# Side-chain replacements in a nanobody against a transcobalamin-like protein

The target was the transcobalamin-like C-terminal domain-containing protein of Ligilactobacillus pobuzihii.

Target sequence: MVGCSTNKSNQTTKPNNQISVTYQLQNNGKKIAEKKVHTKKNAKVITGLKKAWTVKDKEGMITSIDGHQQDTDKNIFWTYTINDKTIKKGAQEQKVKNNDKVTFNLSKYQDD

Starting nanobody, numbered sequentially along the chain: QVQLQESGGGLVQAGGSLRLSCATSTHISSLYYVAWFRQAPGKEREFVAVLSRSGGSTDYANSVKNRFTISRDNAKNTVYLQMNSLKPEDTAVYYCAAVDRRVVGYFPDSYDNWGQGTQVTVSS

Folding the sequences together gives this model.
Amino acid sequence: MVGCSTNKSNQTTKPNNQISVTYQLQNNGKKIAEKKVHTKKNAKVITGLKKAWTVKDKEGMITSIDGHQQDTDKNIFWTYTINDKTIKKGAQEQKVKNNDKVTFNLSKYQDD
Amino acid sequence: QVQLQESGGGLVQAGGSLRLSCATSTHISSLYYVAWFRQAPGKEREFVAVLSRSGGSTDYANSVKNRFTISRDNAKNTVYLQMNSLKPEDTAVYYCAAVDRRVVGYFPDSYDNWGQGTQVTVSS
Repeated sequence: MVGCSTNKSNQTTKPNNQISVTYQLQNNGKKIAEKKVHTKKNAKVITGLKKAWTVKDKEGMITSIDGHQQDTDKNIFWTYTINDKTIKKGAQEQKVKNNDKVTFNLSKYQDD
Repeated sequence: QVQLQESGGGLVQAGGSLRLSCATSTHISSLYYVAWFRQAPGKEREFVAVLSRSGGSTDYANSVKNRFTISRDNAKNTVYLQMNSLKPEDTAVYYCAAVDRRVVGYFPDSYDNWGQGTQVTVSS
């Protein structure tokens, strides 16, 4: 049996299931933080958020991000957009795509 | 279209209790969230309490926490809001709302189905 005396170089490719998503935090529309996060394809919004900052939630209903707590008595909550579109689907259900910009804003909720 | 009907409102003195009921026209297990909101005159609707289908996403507004309890009876297709230690600032029309999918459960705009409301008045 012939043995090879040199290590064969395996060509490796990057996993094609990884995406890049930008997460931004705002307070009353003012940017307070931003991070680029790498996740797997079809990851949920909440996955990358938890990679970026400490998040408190109840099954995807977010109560705090990076120590910024909602205030239910003052009607102040976290909402989010993807690419400037308001998303009503919960962060644990909504998927992200490569190069998405996810913006979480802590502000007073107003009925429209 | 799910129909919701609140009942159990009324006049009560401060320190008293009421239990609100929200009857649903469908199996309650088909609803992902049922929530209570309230609105005082001249104010926006505000979040009171939410219950997920699994029960794992129960949450309350800070001002009602430890005084109010949201619960459900699947056999009766009814969600309840037990309100204890009532205060004059709890005076409002109470609405129940429901949605059959996972949304951000704090926001009135997330809910597709609403009851007509029931008045709760707490006298001092």

All structures and effects on binding were computed rather than measured, and may be mistaken.

1. Changing serine 52 to isoleucine in CDR2 of the starting nanobody made predicted binding much stronger. Serine had only grazed target Glu59, whereas isoleucine packed against both Glu59 and Met61. This added contact may explain the advantage over serine, although binder Tyr106 lost its hydrogen bond to target Gln70. The variant became the template.

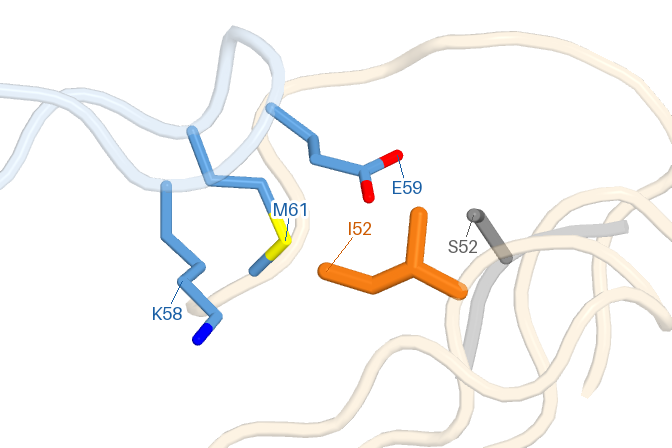
Serine 52 to isoleucine beside target Lys58, Glu59 and Met61, with the old side chain gray, the new one orange and target residues blue. Here and below, any dashes link polar atoms that lie close in one sampled model; the text follows the consensus of the predictions, so the two can differ.

2. The variant combining tyrosine 33 to lysine (CDR1) with aspartate 59 to asparagine (CDR2) ranked far worse than the template. The original residues had rested on target Met61 and Lys58, respectively. The new complex could not be modelled reliably, so no contacts were available to explain the decline.

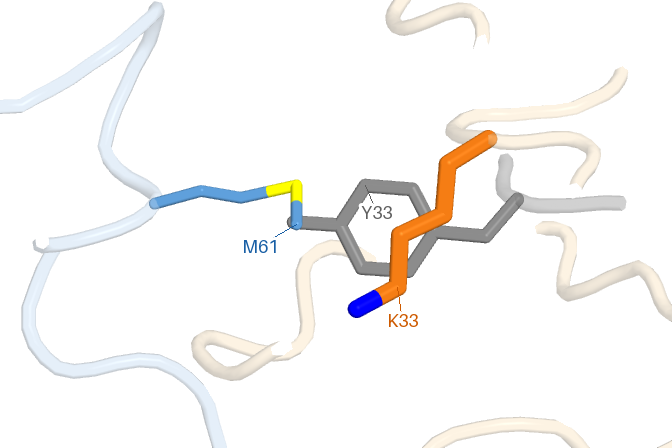
Tyrosine 33 to lysine, shown with target Met61.

3. Two CDR3 replacements, phenylalanine 107 to proline and serine 110 to phenylalanine, gave a better predicted binder. Position 107 kept its contact with target Tyr109 and exchanged Thr79 for Phe77. Where serine had scarcely reached target Lys88, the new ring lay against both Lys88 and Thr79. Together they probably covered more nonpolar surface, and both were carried forward.

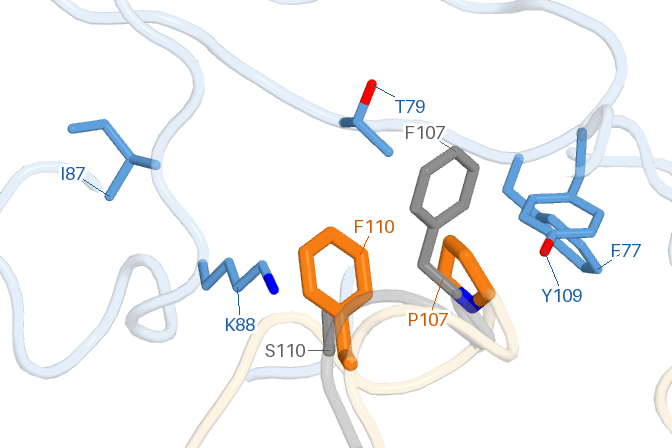
Phenylalanine 107 to proline and serine 110 to phenylalanine, with target Phe77, Thr79, Lys88 and Tyr109.

4. Tyrosine 33 to tryptophan, with glycine 105 to leucine in CDR3, was predicted to destabilize the complex greatly. Tryptophan retained the packing on target Met61, and leucine pressed on the same residue, which glycine had only brushed. Binder Val50, Ile52 and Ser57 each lost a contact, suggesting that extra bulk around the methionine displaced CDR2.

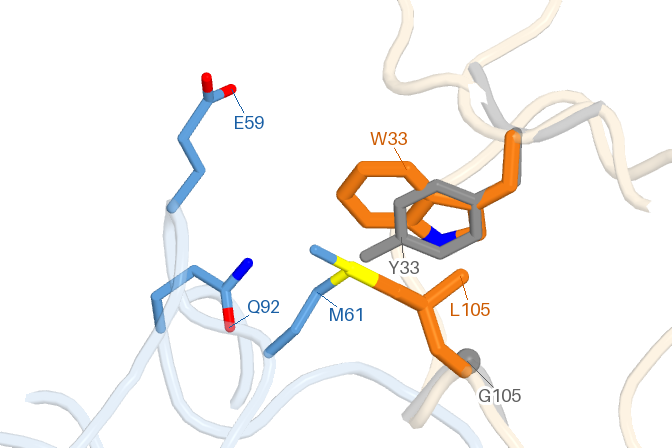
Tyrosine 33 to tryptophan and glycine 105 to leucine, near target Glu59, Met61 and Gln92.

5. Predicted binding was weaker after glycine 56 to phenylalanine (CDR2) and tyrosine 106 to phenylalanine (CDR3). Phe56 turned a marginal contact with target Glu59 into packing, while Phe106 kept the tyrosine's partners and added target Thr72. However, hydrogen bonds from binder Ser57 to target Glu59 and from the binder Asn62 backbone to target Thr72 disappeared, perhaps outweighing those gains.

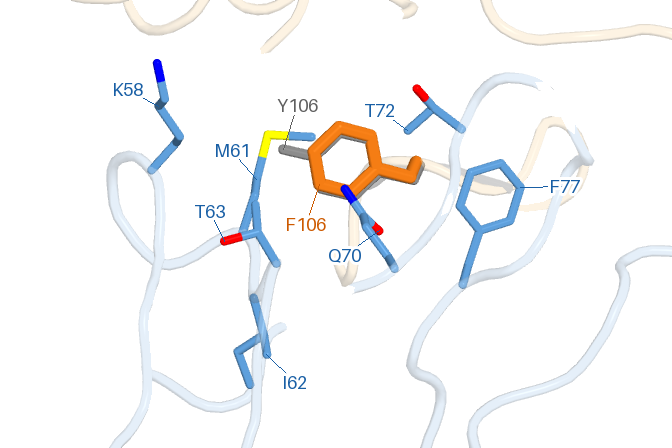
Tyrosine 106 to phenylalanine among target Met61, Thr63, Gln70, Thr72 and Phe77.

6. The single replacement aspartate 59 to threonine ranked worse. Aspartate had lain against target Lys58, which threonine hardly reached. A carboxylate plausibly suited the lysine's positive charge better than a neutral, branched side chain, even though the template showed no salt bridge there.

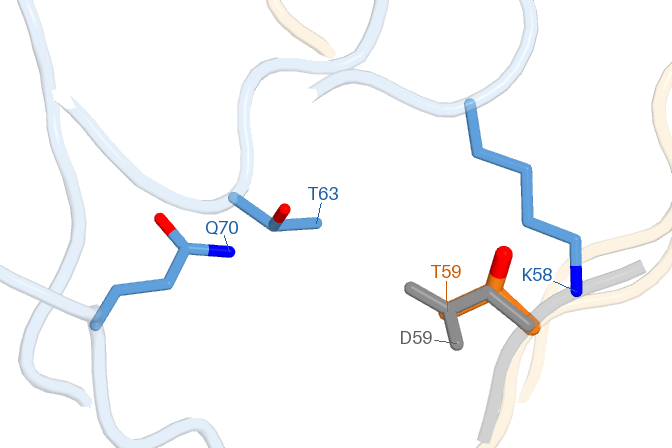
Aspartate 59 to threonine, with target Lys58, Thr63 and Gln70.

7. With proline 107 to phenylalanine and proline 108 to aspartate, the nanobody was far less likely to bind, by the model. Both prolines had packed against target Tyr109, and Pro107 also against target Phe77; the variant had no dependable placement. Since earlier templates had accommodated Phe107, suspicion fell on the new negative charge near target Asp111, but that replacement was not tested alone.

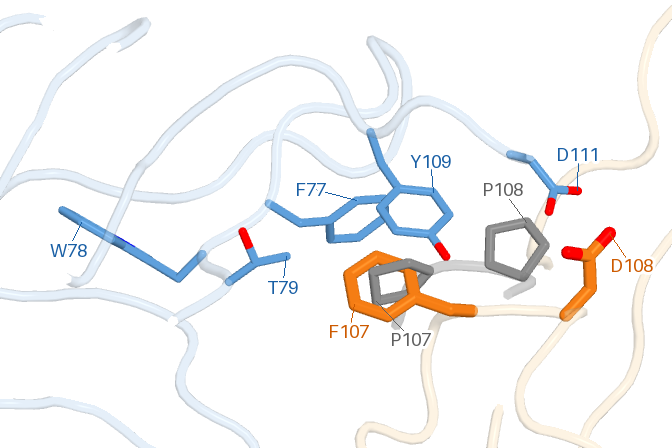
Proline 107 to phenylalanine and proline 108 to aspartate, near target Phe77, Tyr109 and Asp111.

8. Isoleucine 52 to glycine, together with tyrosine 111 to phenylalanine in CDR3, strengthened predicted binding. Glycine gave up packing on target Lys58, Glu59 and Met61, and neither ring at binder position 111 made a lasting target contact. New hydrogen bonds involving backbone atoms joined binder Tyr33 and Arg53 to target Glu59, and binder Val104 to target Ile62, although some other contacts were lost. Removing the side chain may have let the loops settle differently, but the two effects could not be separated. This variant became the template.

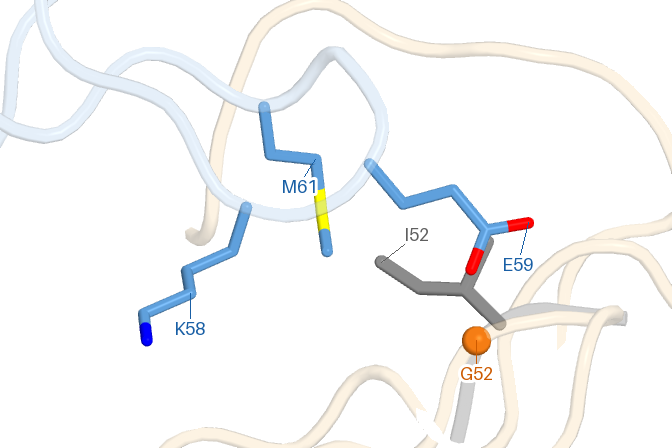
Isoleucine 52 to glycine beside target Lys58, Glu59 and Met61.

9. A much poorer predicted binder resulted from tyrosine 33 to aspartate and valine 50 to tyrosine (CDR2). Tyr33 had packed on target Met61 and hydrogen-bonded to the Glu59 backbone, whereas aspartate held no consistent contact. Tyr50 still met the methionine, as valine had. Trading a ring for an acid near target Glu59 was a plausible cost, though the bulk at binder position 50 could also have mattered.

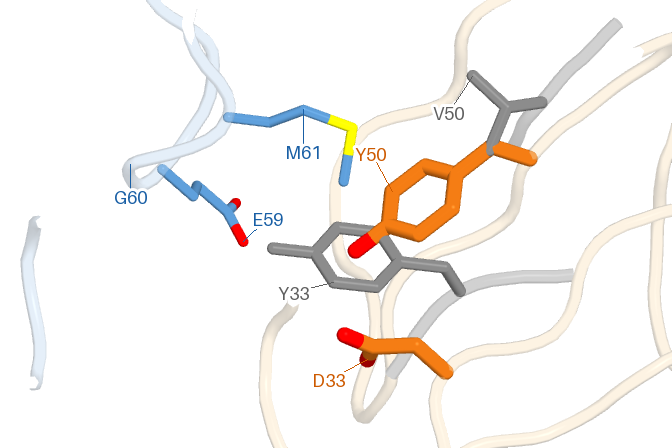
Tyrosine 33 to aspartate and valine 50 to tyrosine, with target Glu59, Gly60 and Met61.

10. Tyrosine 106 to proline with proline 108 to alanine ranked far worse. The tyrosine had spanned target Met61, Thr63, Gln70, Thr72 and Phe77, of which proline reached only Phe77. Alanine lost the packing on target Tyr109. The smaller side chains apparently left much of this surface uncovered.

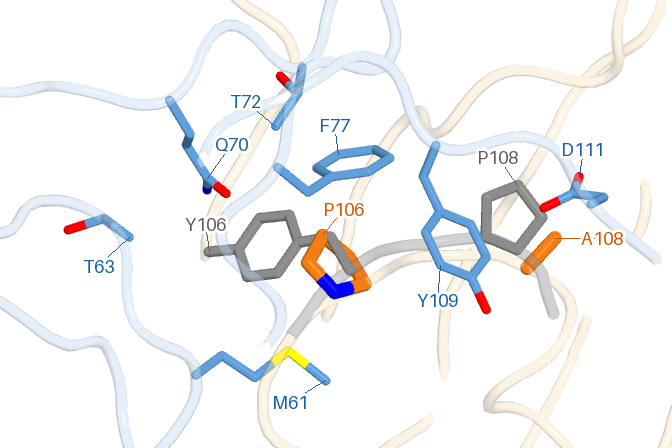
Tyrosine 106 to proline and proline 108 to alanine, with target Met61, Gln70, Phe77 and Tyr109.

11. Glycine 52 to lysine and phenylalanine 110 to lysine left predicted binding far weaker. Glycine had sat at the edge of target Glu59, and phenylalanine against target Thr79 and Lys88. No trustworthy arrangement emerged for the variant, so crowding in CDR2 and repulsion from target Lys88 remained conjectures.

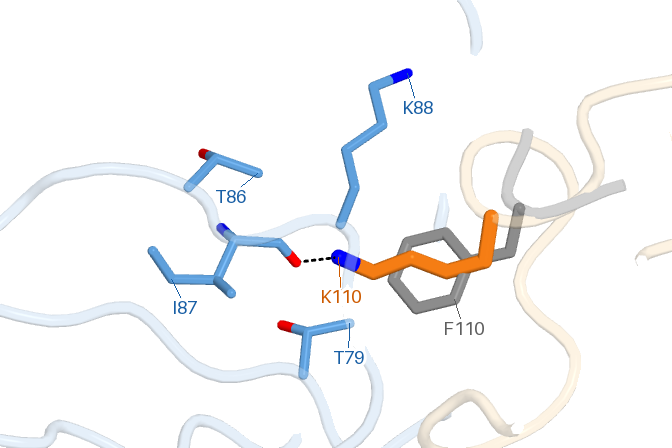
Phenylalanine 110 to lysine near target Thr79, Ile87 and Lys88.

12. On its own, serine 57 to arginine in CDR2 made the nanobody much less likely to bind, by the model. Arginine lay against target Glu59 as serine had, gaining no salt bridge despite the opposite charge. Binder Val50 lost contact with target Met61, but the contacts did not account well for so large a decline.

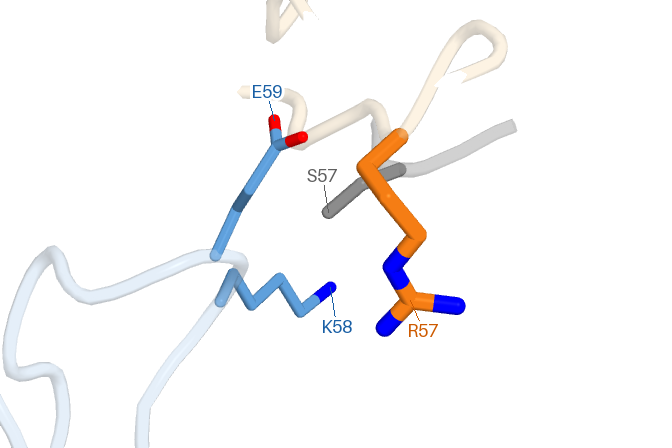
Serine 57 to arginine beside target Lys58 and Glu59.

13. Valine 50 to isoleucine and tyrosine 106 to isoleucine were together predicted to destabilize the complex severely. Position 50 stayed on target Met61. Ile106 kept target Met61 and Phe77 but lost Thr63, Gln70 and Thr72, suggesting that hydrophobicity could not substitute for the ring's reach. A new salt bridge between binder Asp59 and target Lys58 did not compensate.

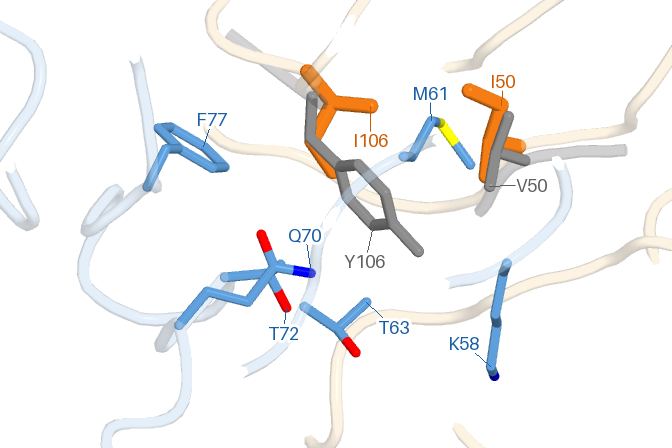
Tyrosine 106 to isoleucine and valine 50 to isoleucine, among target Met61, Thr63, Gln70, Thr72 and Phe77.

14. The pairing of glycine 52 to tyrosine and glycine 105 to serine ranked worse. Both glycines had made only glancing contacts; tyrosine now packed on target Lys58, Glu59 and Met61, and serine hydrogen-bonded to the target Trp78 backbone. Yet binder Val50, Arg53 and Arg102 lost contacts with target Met61, Glu59 and Gln92, respectively. The new side chains may have gained their contacts at their neighbours' expense.

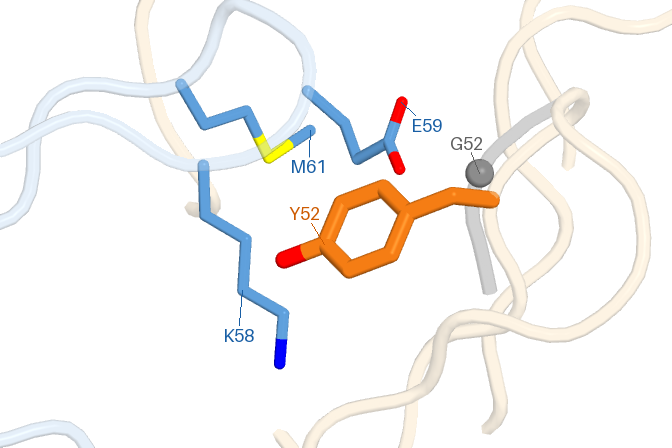
Glycine 52 to tyrosine, with target Lys58, Glu59 and Met61.

15. In CDR3, valine 104 to asparagine and aspartate 109 to valine produced a far poorer predicted binder. Val104 had paired its backbone with those of target Ile62 and Lys88 while packing on Ile62 and Tyr80; asparagine retained only the Tyr80 contact. Val109 stayed against target Tyr109 but lacked the aspartate's backbone hydrogen bond to target Lys88. The loop had probably lost much of its anchoring.

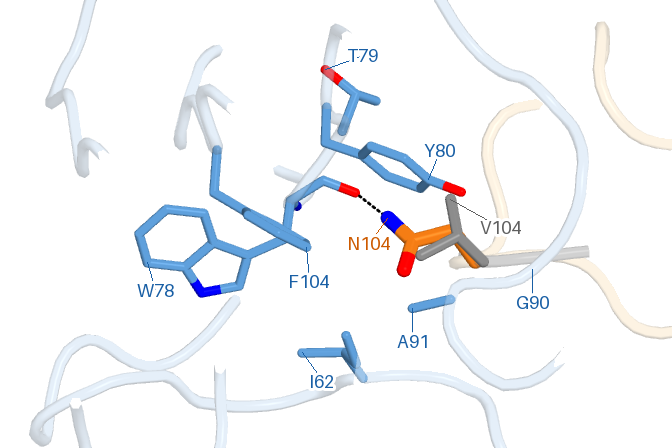
Valine 104 to asparagine near target Ile62, Tyr80, Gly90 and Ala91.

16. Predicted binding became much weaker with tyrosine 32 to leucine (CDR1) and valine 104 to aspartate. Position 32 had no persistent target contact in either form. Asp104 kept the interactions with target Ile62 but traded Tyr80 and Lys88 for Gly90 and Ala91, hydrogen-bonding to the alanine's backbone. That bond may not have repaid the cost of placing a charge in a nonpolar site, although an indirect effect of binder Leu32 remained possible.

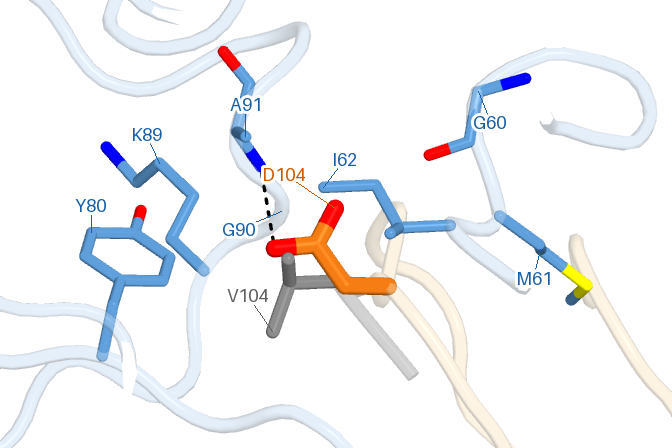
Valine 104 to aspartate, with target Ile62, Tyr80, Gly90 and Ala91.

The best design overall was variant 8, which ranked far better than the starting nanobody and had a confidently predicted interface. Its net replacements were serine 52 to glycine, phenylalanine 107 to proline, serine 110 to phenylalanine and tyrosine 111 to phenylalanine.

Final sequence: QVQLQESGGGLVQAGGSLRLSCATSTHISSLYYVAWFRQAPGKEREFVAVLGRSGGSTDYANSVKNRFTISRDNAKNTVYLQMNSLKPEDTAVYYCAAVDRRVVGYPPDFFDNWGQGTQVTVSS

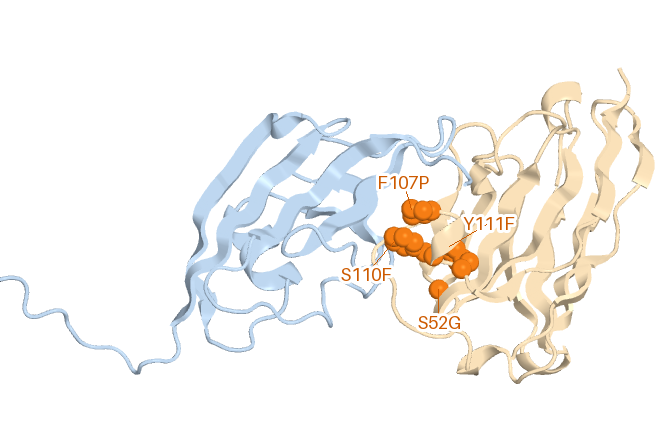
The final complex, with the target pale blue, the binder pale orange and side chains that differ from the start as orange spheres.

The predictions favored an interface carried largely by CDR3. A small nonpolar side chain at binder position 104 fitted against target Ile62 and Tyr80, with its backbone hydrogen-bonded to the target's. Tyrosine at 106 bridged target Met61, Phe77 and their polar neighbours, prolines at 107 and 108 met target Tyr109, and phenylalanine at 110 covered target Thr79 and Lys88. Binder Arg102 and framework Arg45, neither of which was varied, formed salt bridges with target Glu93 and Asp111, respectively.

In the other loops, the predictions favored binder Tyr33 and a compact Val50 on target Met61, aspartate at binder position 59 beside target Lys58, and serine over arginine at 57. Position 52 followed no simple size rule: isoleucine outranked serine, yet the best design carried glycine. They disfavored added bulk at binder positions 33, 50 and 105 around the methionine, loss of the ring at 106, and new charges at 33, 52, 104, 108 or 110. Most of these preferences came from paired replacements and were therefore less certain for any single position.